# Swaps in a minibinder against dihydrofolate reductase

The target is dihydrofolate reductase from Panacagrimonas.

Target sequence: MKVTLQLATSLDGYIARPDGGFDWCFTDQDYGQGAFFASVDSVIMGRHSYELTRKMGEHLDPAKRYYVLSRRGMRADGENVFPFSGDVADLRLRMVEDGMKHAWLFGGAEVCGQFAQEGLIDECMIAVHPLALGGGVPLFRGLLRDLRMKLLNSRTYSTGLVMLHYQVLNQV

Starting binder sequence: GRRRSSDDEEEEDMLAELSQAAQFFLWLQRQRLQKSGLVSPDPSDMSDEEKARLKAIFSAEKKELLEVIQEILDEYRR

Predicted complex (target, then binder):
Amino acid sequence: MKVTLQLATSLDGYIARPDGGFDWCFTDQDYGQGAFFASVDSVIMGRHSYELTRKMGEHLDPAKRYYVLSRRGMRADGENVFPFSGDVADLRLRMVEDGMKHAWLFGGAEVCGQFAQEGLIDECMIAVHPLALGGGVPLFRGLLRDLRMKLLNSRTYSTGLVMLHYQVLNQV
Amino acid sequence: GRRRSSDDEEEEDMLAELSQAAQFFLWLQRQRLQKSGLVSPDPSDMSDEEKARLKAIFSAEKKELLEVIQEILDEYRR
């Protein structure tokens, strides 16, 4: 199973303002999101991401599985939503057993950090926006070791957005 | 001056998670507008007036999402 971390950052590596502000994220075009979403069969998200979907009344794509990390039990609304409480390594094993082939590691920052620390991220696709925030929530918080990466592809857009696609070189 | 604590970082991480989810919902909204013919897949096919209207729509959507995020934050703080 491949796990791809895909999200937007500022040039200086922040994924949100300290108050969660995302005014800086472009919405003028797709930036390859459609092709990426079509390539995944599953999404790994935190319980707060799921709570937002509920409050917005959104129905998640029924062709995908949504694995929701929660330290406390939570009620799932839908046959394709799978609450999980436990270590992220065990979640990955569960997803492999379920037949998943390509997971979108949606986040948030704590979940992404846990996956990174356990060597469970295979690829990163980072939409770098042409600004520096000077502060906020970092993409990777609390890494104890460097994540080494090999560039697979890059694409520039006329807006100044740069999509970077890296393979994570996990050590054995 | 108030020091940043692990509780402050936890709240920031929650807000960033909600921000990422909101960005995904803005993408979903764009896909709906594109499917309905109100948005071009190629922004070069849109006039400056169409781009300005779209920007206003997404500005309003961002504001609505921030209000829902604030509601979730208020519940978390209780």

All structures and outcomes here are computed predictions, not measurements.

## Round 1: D13I and K62P

If the starting design, our current lead, took D13I and K62P, would it be predicted to lose grip on the target?

Result: Yes, its predicted grip loosens sharply. In the binder's first helix, D13 packs against target A109 and forms a salt bridge with R141, whereas I13 only grazes the target. In the second helix, K62 rests on target F22, and P62 makes no lasting contact. Proline lacks the backbone NH that a helix needs and may distort it, though the paired swaps cannot be judged separately.

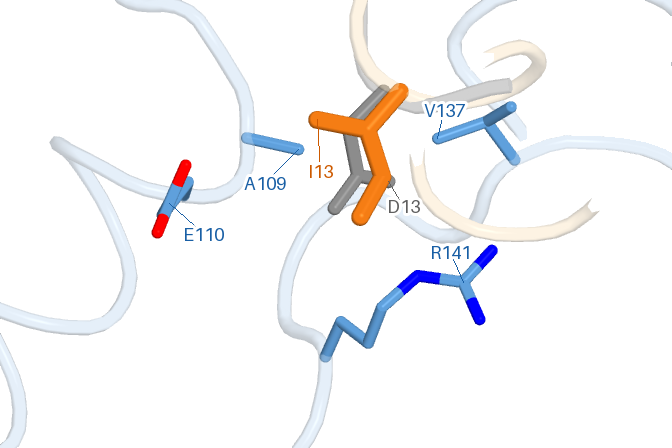
D13I, with the old side chain in gray, the new one in orange and target A109, E110, V137 and R141 in blue. The close-ups each come from a single predicted structure, whose polar contacts are dashed; the text goes by what most predictions agree on, which may be fewer bonds.

## Round 2: E12Y and L66A

Do E12Y and L66A bring stronger predicted binding than the current lead's?

Result: No; predicted binding is about the same. First-helix position 12 trades a salt bridge with target R141 for packing against V137, while shortening second-helix L66 nearly removes its contact with target F22. Either the lost contacts matter little or the new packing offsets them.

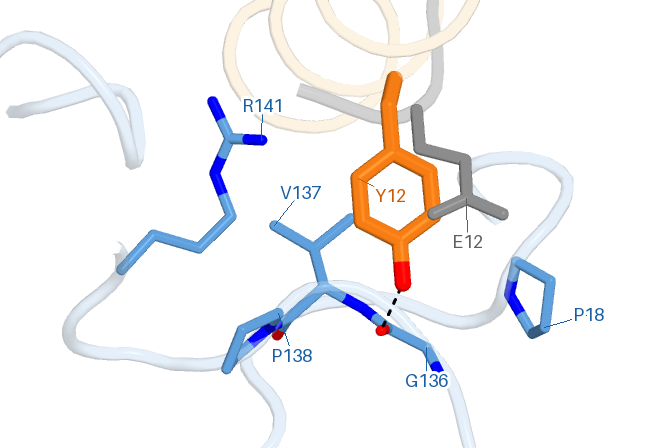
E12Y near target V137 and R141.

## Round 3: W27Q and F58M

How does the variant with W27Q and F58M stack up against the current lead on predicted binding?

Result: Roughly level. First-helix W27 hydrogen-bonds to target D30 and packs against Q33, G34 and F37; glutamine keeps only Q33. On the second helix, methionine takes over phenylalanine's contact with target T27. Despite its broad footprint, the tryptophan appears dispensable in this pairing.

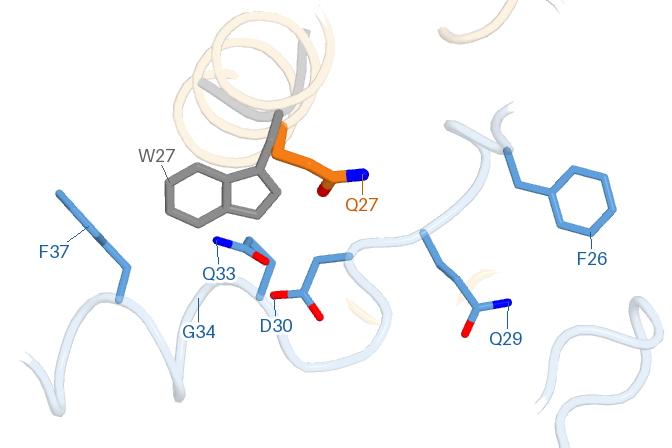
W27Q beside target D30, Q33, G34 and F37.

## Round 4: L18R

Is predicted binding lower or higher after L18R?

Result: Much lower. First-helix L18 packs against target H48. Arginine keeps that contact and adds a hydrogen bond to H48 and a salt bridge with target E51. Meanwhile, binder E17 loses its bond to the H48 backbone, binder E71 its salt bridge with target K55, and binder I72 its contact with E51. The long, charged side chain may unsettle its neighbors at a cost that its own bonds cannot repay.

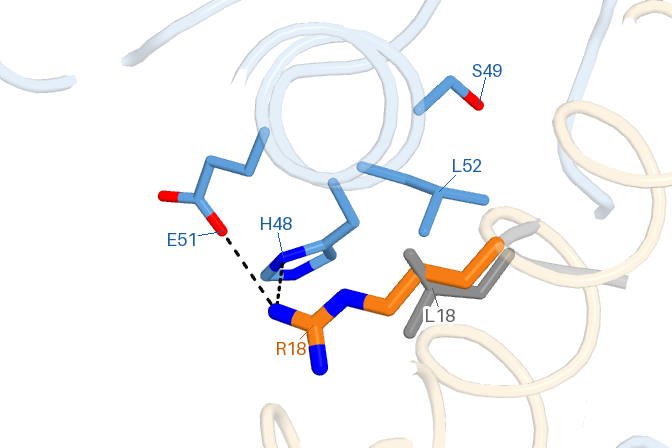
L18R next to target H48 and E51.

## Round 5: L26F and E75D

Up, down or flat: predicted binding after L26F and E75D?

Result: Down. First-helix L26 touches target F22 and T27, but phenylalanine holds only F22. On the second helix, the shorter D75 loses the salt bridge with target K55 while staying near the like charge of E51. Either the altered packing or this poorer charge balance could be responsible.

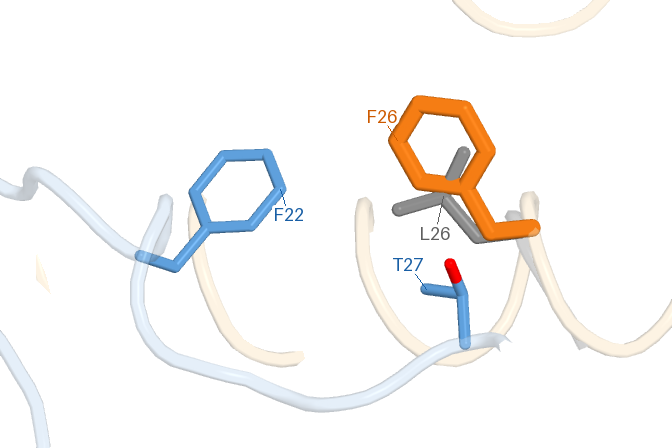
L26F with target F22 and T27.

## Round 6: A22M

If the A22M variant were made, would it be expected to lose grip?

Result: Yes, its predicted grip loosens. Both alanine and methionine at this first-helix position pack against target F22. With methionine, however, binder L66 loses F22, binder L26 loses target T27, and binder E71 loses its salt bridge with target K55. This suggests that the space beside F22 is too tight for extra bulk.

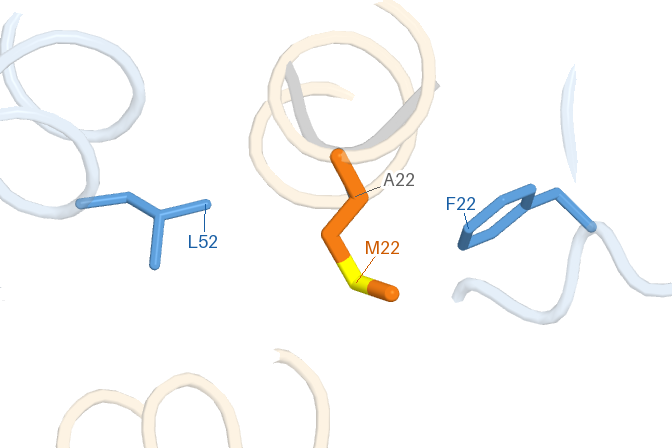
A22M facing target F22 and L52.

## Round 7: L15R and E17L

Do L15R and E17L strengthen predicted binding beyond the current lead's?

Result: No, predicted binding weakens. Both sit in the first helix. R15 keeps leucine's contact with target D19 and adds G20. E17 hydrogen-bonds to the backbone of target G46, H48 and S49 and to the S49 side chain; L17 offers only a backbone bond to S49 and packs against G107 and G108. A purely nonpolar side chain may suit this polar site poorly, but L15R could also contribute.

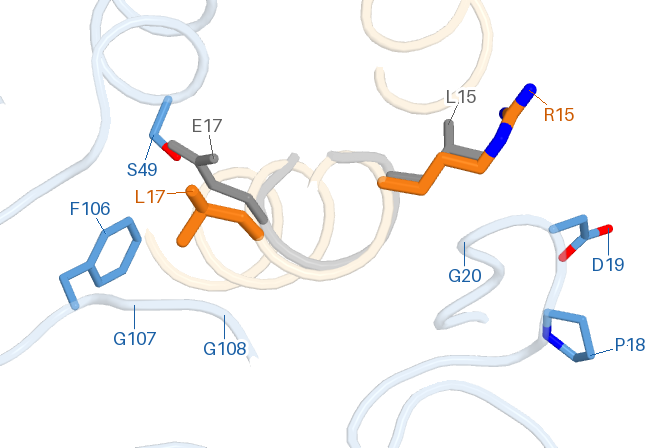
E17L and L15R among target D19, G20, S49, G107 and G108.

## Round 8: D13W and E17H

Where do D13W and E17H leave predicted binding relative to the current lead?

Result: Roughly level. W13 gives up the salt bridge with target R141 but spreads across A109, V137, P138, F140 and R141. H17 abandons glutamate's hydrogen bonds and packs against target I15, G108, A109 and C112. Broader packing may compensate for the lost polar contacts, so neither acid looks indispensable.

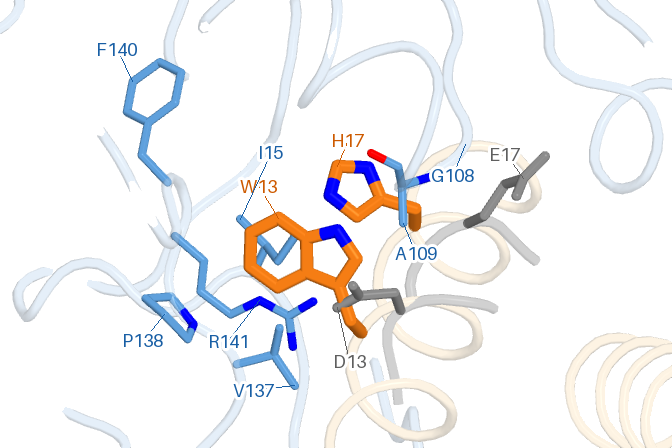
E17H and D13W against target I15, A109, V137, P138, F140 and R141.

## Round 9: R30Y and I69K

Do R30Y and I69K make predicted binding lower or higher?

Result: Lower. First-helix R30 hydrogen-bonds to the backbone of target D28; tyrosine loses that bond and lies against target Q29 and D30. Second-helix I69 only brushes target F22 and L52, while lysine reaches the G20 backbone with a hydrogen bond. Removing a positive charge from an acidic loop could hurt, as could placing one near nonpolar residues.

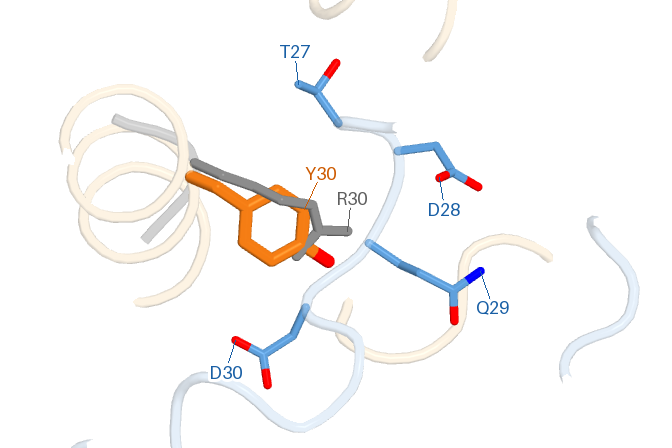
R30Y along target D28, Q29 and D30.

## Round 10: A21M

Up, down or flat: where does predicted binding go with A21M?

Result: Up, and A21M is carried forward in the current lead. First-helix position 21 packs against target S49, L52 and F106 both before and after. Binder L18 and I69 gain contact with L52, although binder Q20 loses its bond to the F106 backbone. The longer, flexible methionine plausibly fills a largely nonpolar pocket that alanine leaves partly empty.

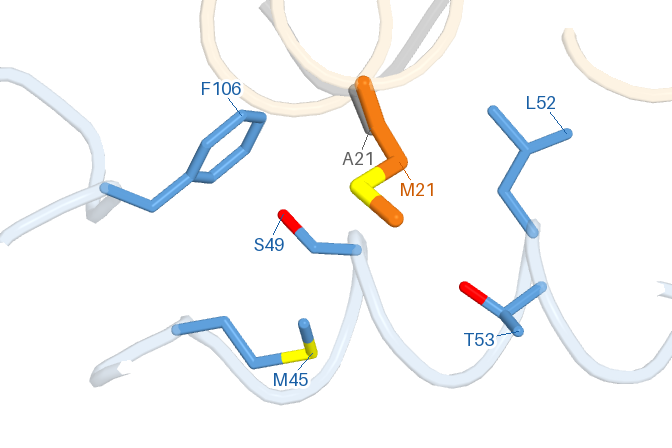
A21M among target M45, S49, L52, T53 and F106.

## Round 11: E12F

Would adding E12F to the current lead loosen its predicted grip?

Result: No, its predicted grip stays about the same. Binder E12 touches target P18 and forms a salt bridge with R141; phenylalanine instead lies against V137. As with tyrosine in round 2, an aromatic ring here seems an even trade for the charge.

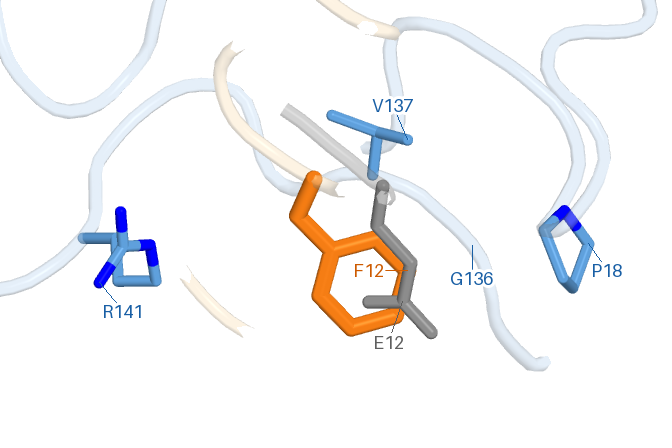
E12F near target P18, V137 and R141.

## Round 12: M21N and V68I

Do M21N and V68I bring stronger predicted binding than the current lead's?

Result: No; predicted binding roughly matches it. N21 retains the packing against target S49, L52 and F106 and adds a hydrogen bond to the S49 backbone. At second-helix position 68, isoleucine keeps target L52 and K55 but loses M56. The pocket around position 21 may therefore care more about being filled than about strict hydrophobicity, though V68I could mask a difference.

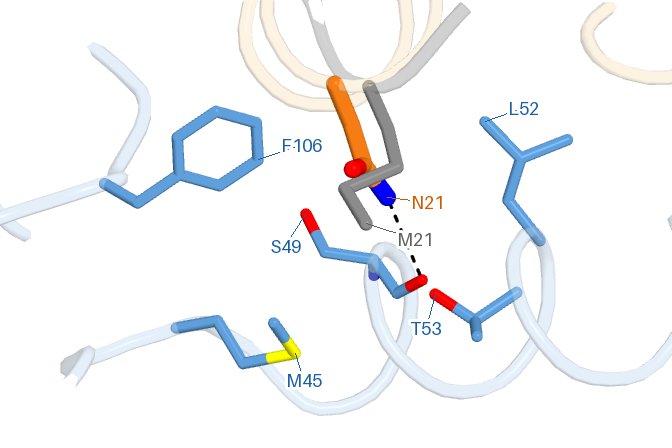
M21N beside target S49, L52 and F106.

## Round 13: E12Q

How does the E12Q variant stack up against the current lead on predicted binding?

Result: About even. Glutamine has nearly the shape of glutamate without its charge, and it leaves target P18 and R141 for V137. With tyrosine, phenylalanine and glutamine all tolerated, the salt bridge from binder position 12 appears optional.

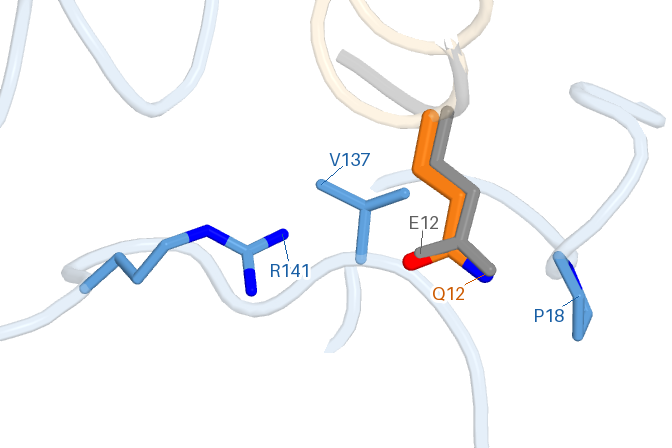
E12Q with target P18, V137 and R141.

## Round 14: L65A

Is binding predicted to be lower or higher after L65A?

Result: Neither; it is essentially the same. Second-helix L65 packs against target L52 and M56, while alanine touches target F22 and M56. Since the smaller residue still meets nonpolar surface, leucine's bulk seems unnecessary here.

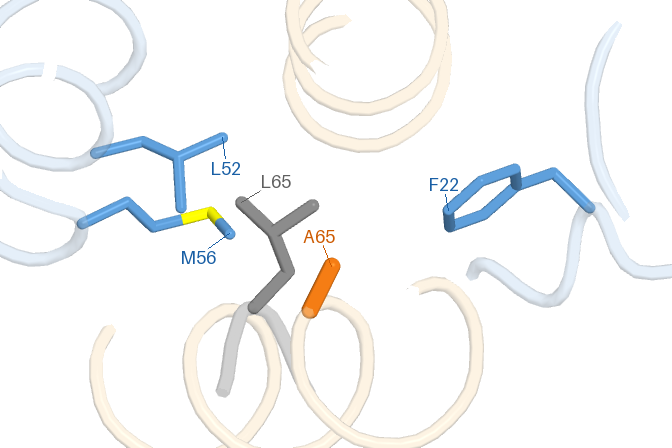
L65A near target F22, L52 and M56.

## Round 15: F25D and R32Y

Up, down or flat: predicted binding after F25D and R32Y?

Result: Flat. First-helix F25 packs against target L52, T53, M56 and E58; aspartate keeps only E58, a like charge. Farther along that helix, R32Y removes a salt bridge with E58 and leaves no stable contact. Both changes look chemically costly, and although binder E17 and Q20 gain hydrogen bonds, the contacts do not clearly explain the outcome.

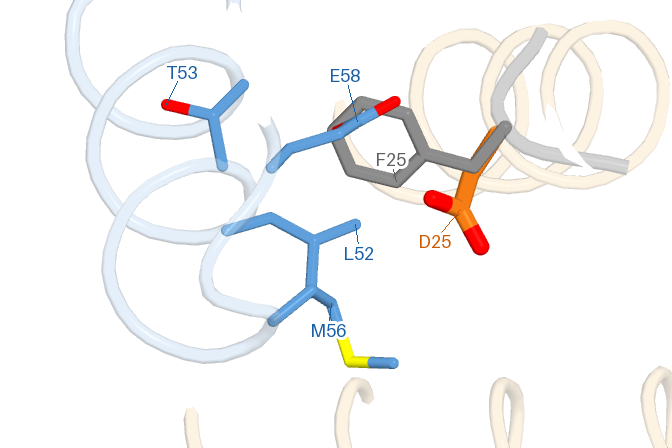
F25D facing target L52, T53, M56 and E58.

## Round 16: E64T

If the E64T variant were made, would it be expected to lose grip?

Result: No, its predicted grip holds about steady. Glutamate and threonine at this second-helix position both pack against target M56. That neighbor is uncharged, which may explain why the acid is not missed.

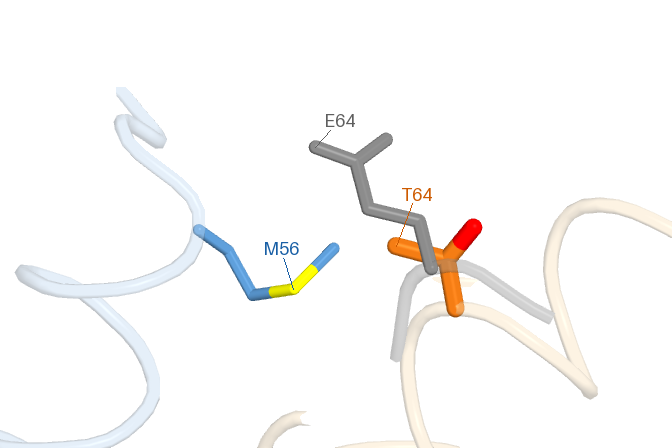
E64T next to target M56.

## Round 17: A22G and Q23K

Do A22G and Q23K bring stronger predicted binding than the current lead's?

Result: Yes, predicted binding strengthens, and both swaps join the current lead. Binder A22 packs against target F22, which glycine merely skims. Next along the first helix, K23 retains glutamine's packing against target F22 and C25 and adds hydrogen bonds to the backbone of A8 and I15. Lysine's reach and charged tip suit backbone carbonyls, and glycine may let the helix settle closer, consistent with round 6. Neither swap is tested alone, so the credit belongs to the pair.

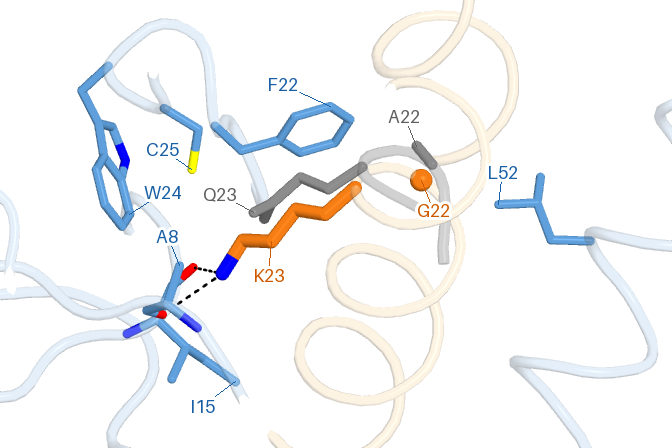
Q23K and A22G among target A8, I15, F22 and C25.

## What the predictions favor

The best design carries A21M, A22G and Q23K. It is predicted to bind far better than the starting design, with a confidently modelled interface.

Final binder sequence: GRRRSSDDEEEEDMLAELSQMGKFFLWLQRQRLQKSGLVSPDPSDMSDEEKARLKAIFSAEKKELLEVIQEILDEYRR

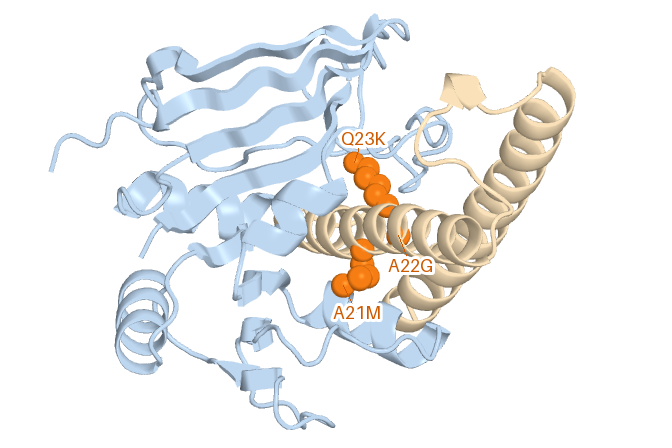
The final complex, with the target in pale blue, the binder in pale orange and side chains that differ from the start as orange spheres.

The middle of the binder's first helix carries the interface. At position 21, the predictions favor a side chain larger than alanine to fill the pocket formed by target M45, S49, L52 and F106: methionine helps, and asparagine holds level alongside V68I. They favor a very small residue at 22, beside target F22, paired with a lysine at 23 that reaches the backbone of target A8 and I15. At 18, they prefer leucine to arginine against target H48. Binder Q20 and F24 also contact target F106, but their importance is untested.

Binder positions 12, 64 and 65 tolerate the swaps tried, as do 13 with 17, 25 with 32, and 27 with 58 in particular pairings. Evidence from paired swaps tentatively favors keeping L26, R30, I69 and E75, and avoiding leucine at 17 together with arginine at 15. The predictions argue most clearly against arginine at 18, bulk at 22, and a second-helix proline at 62 combined with isoleucine at 13.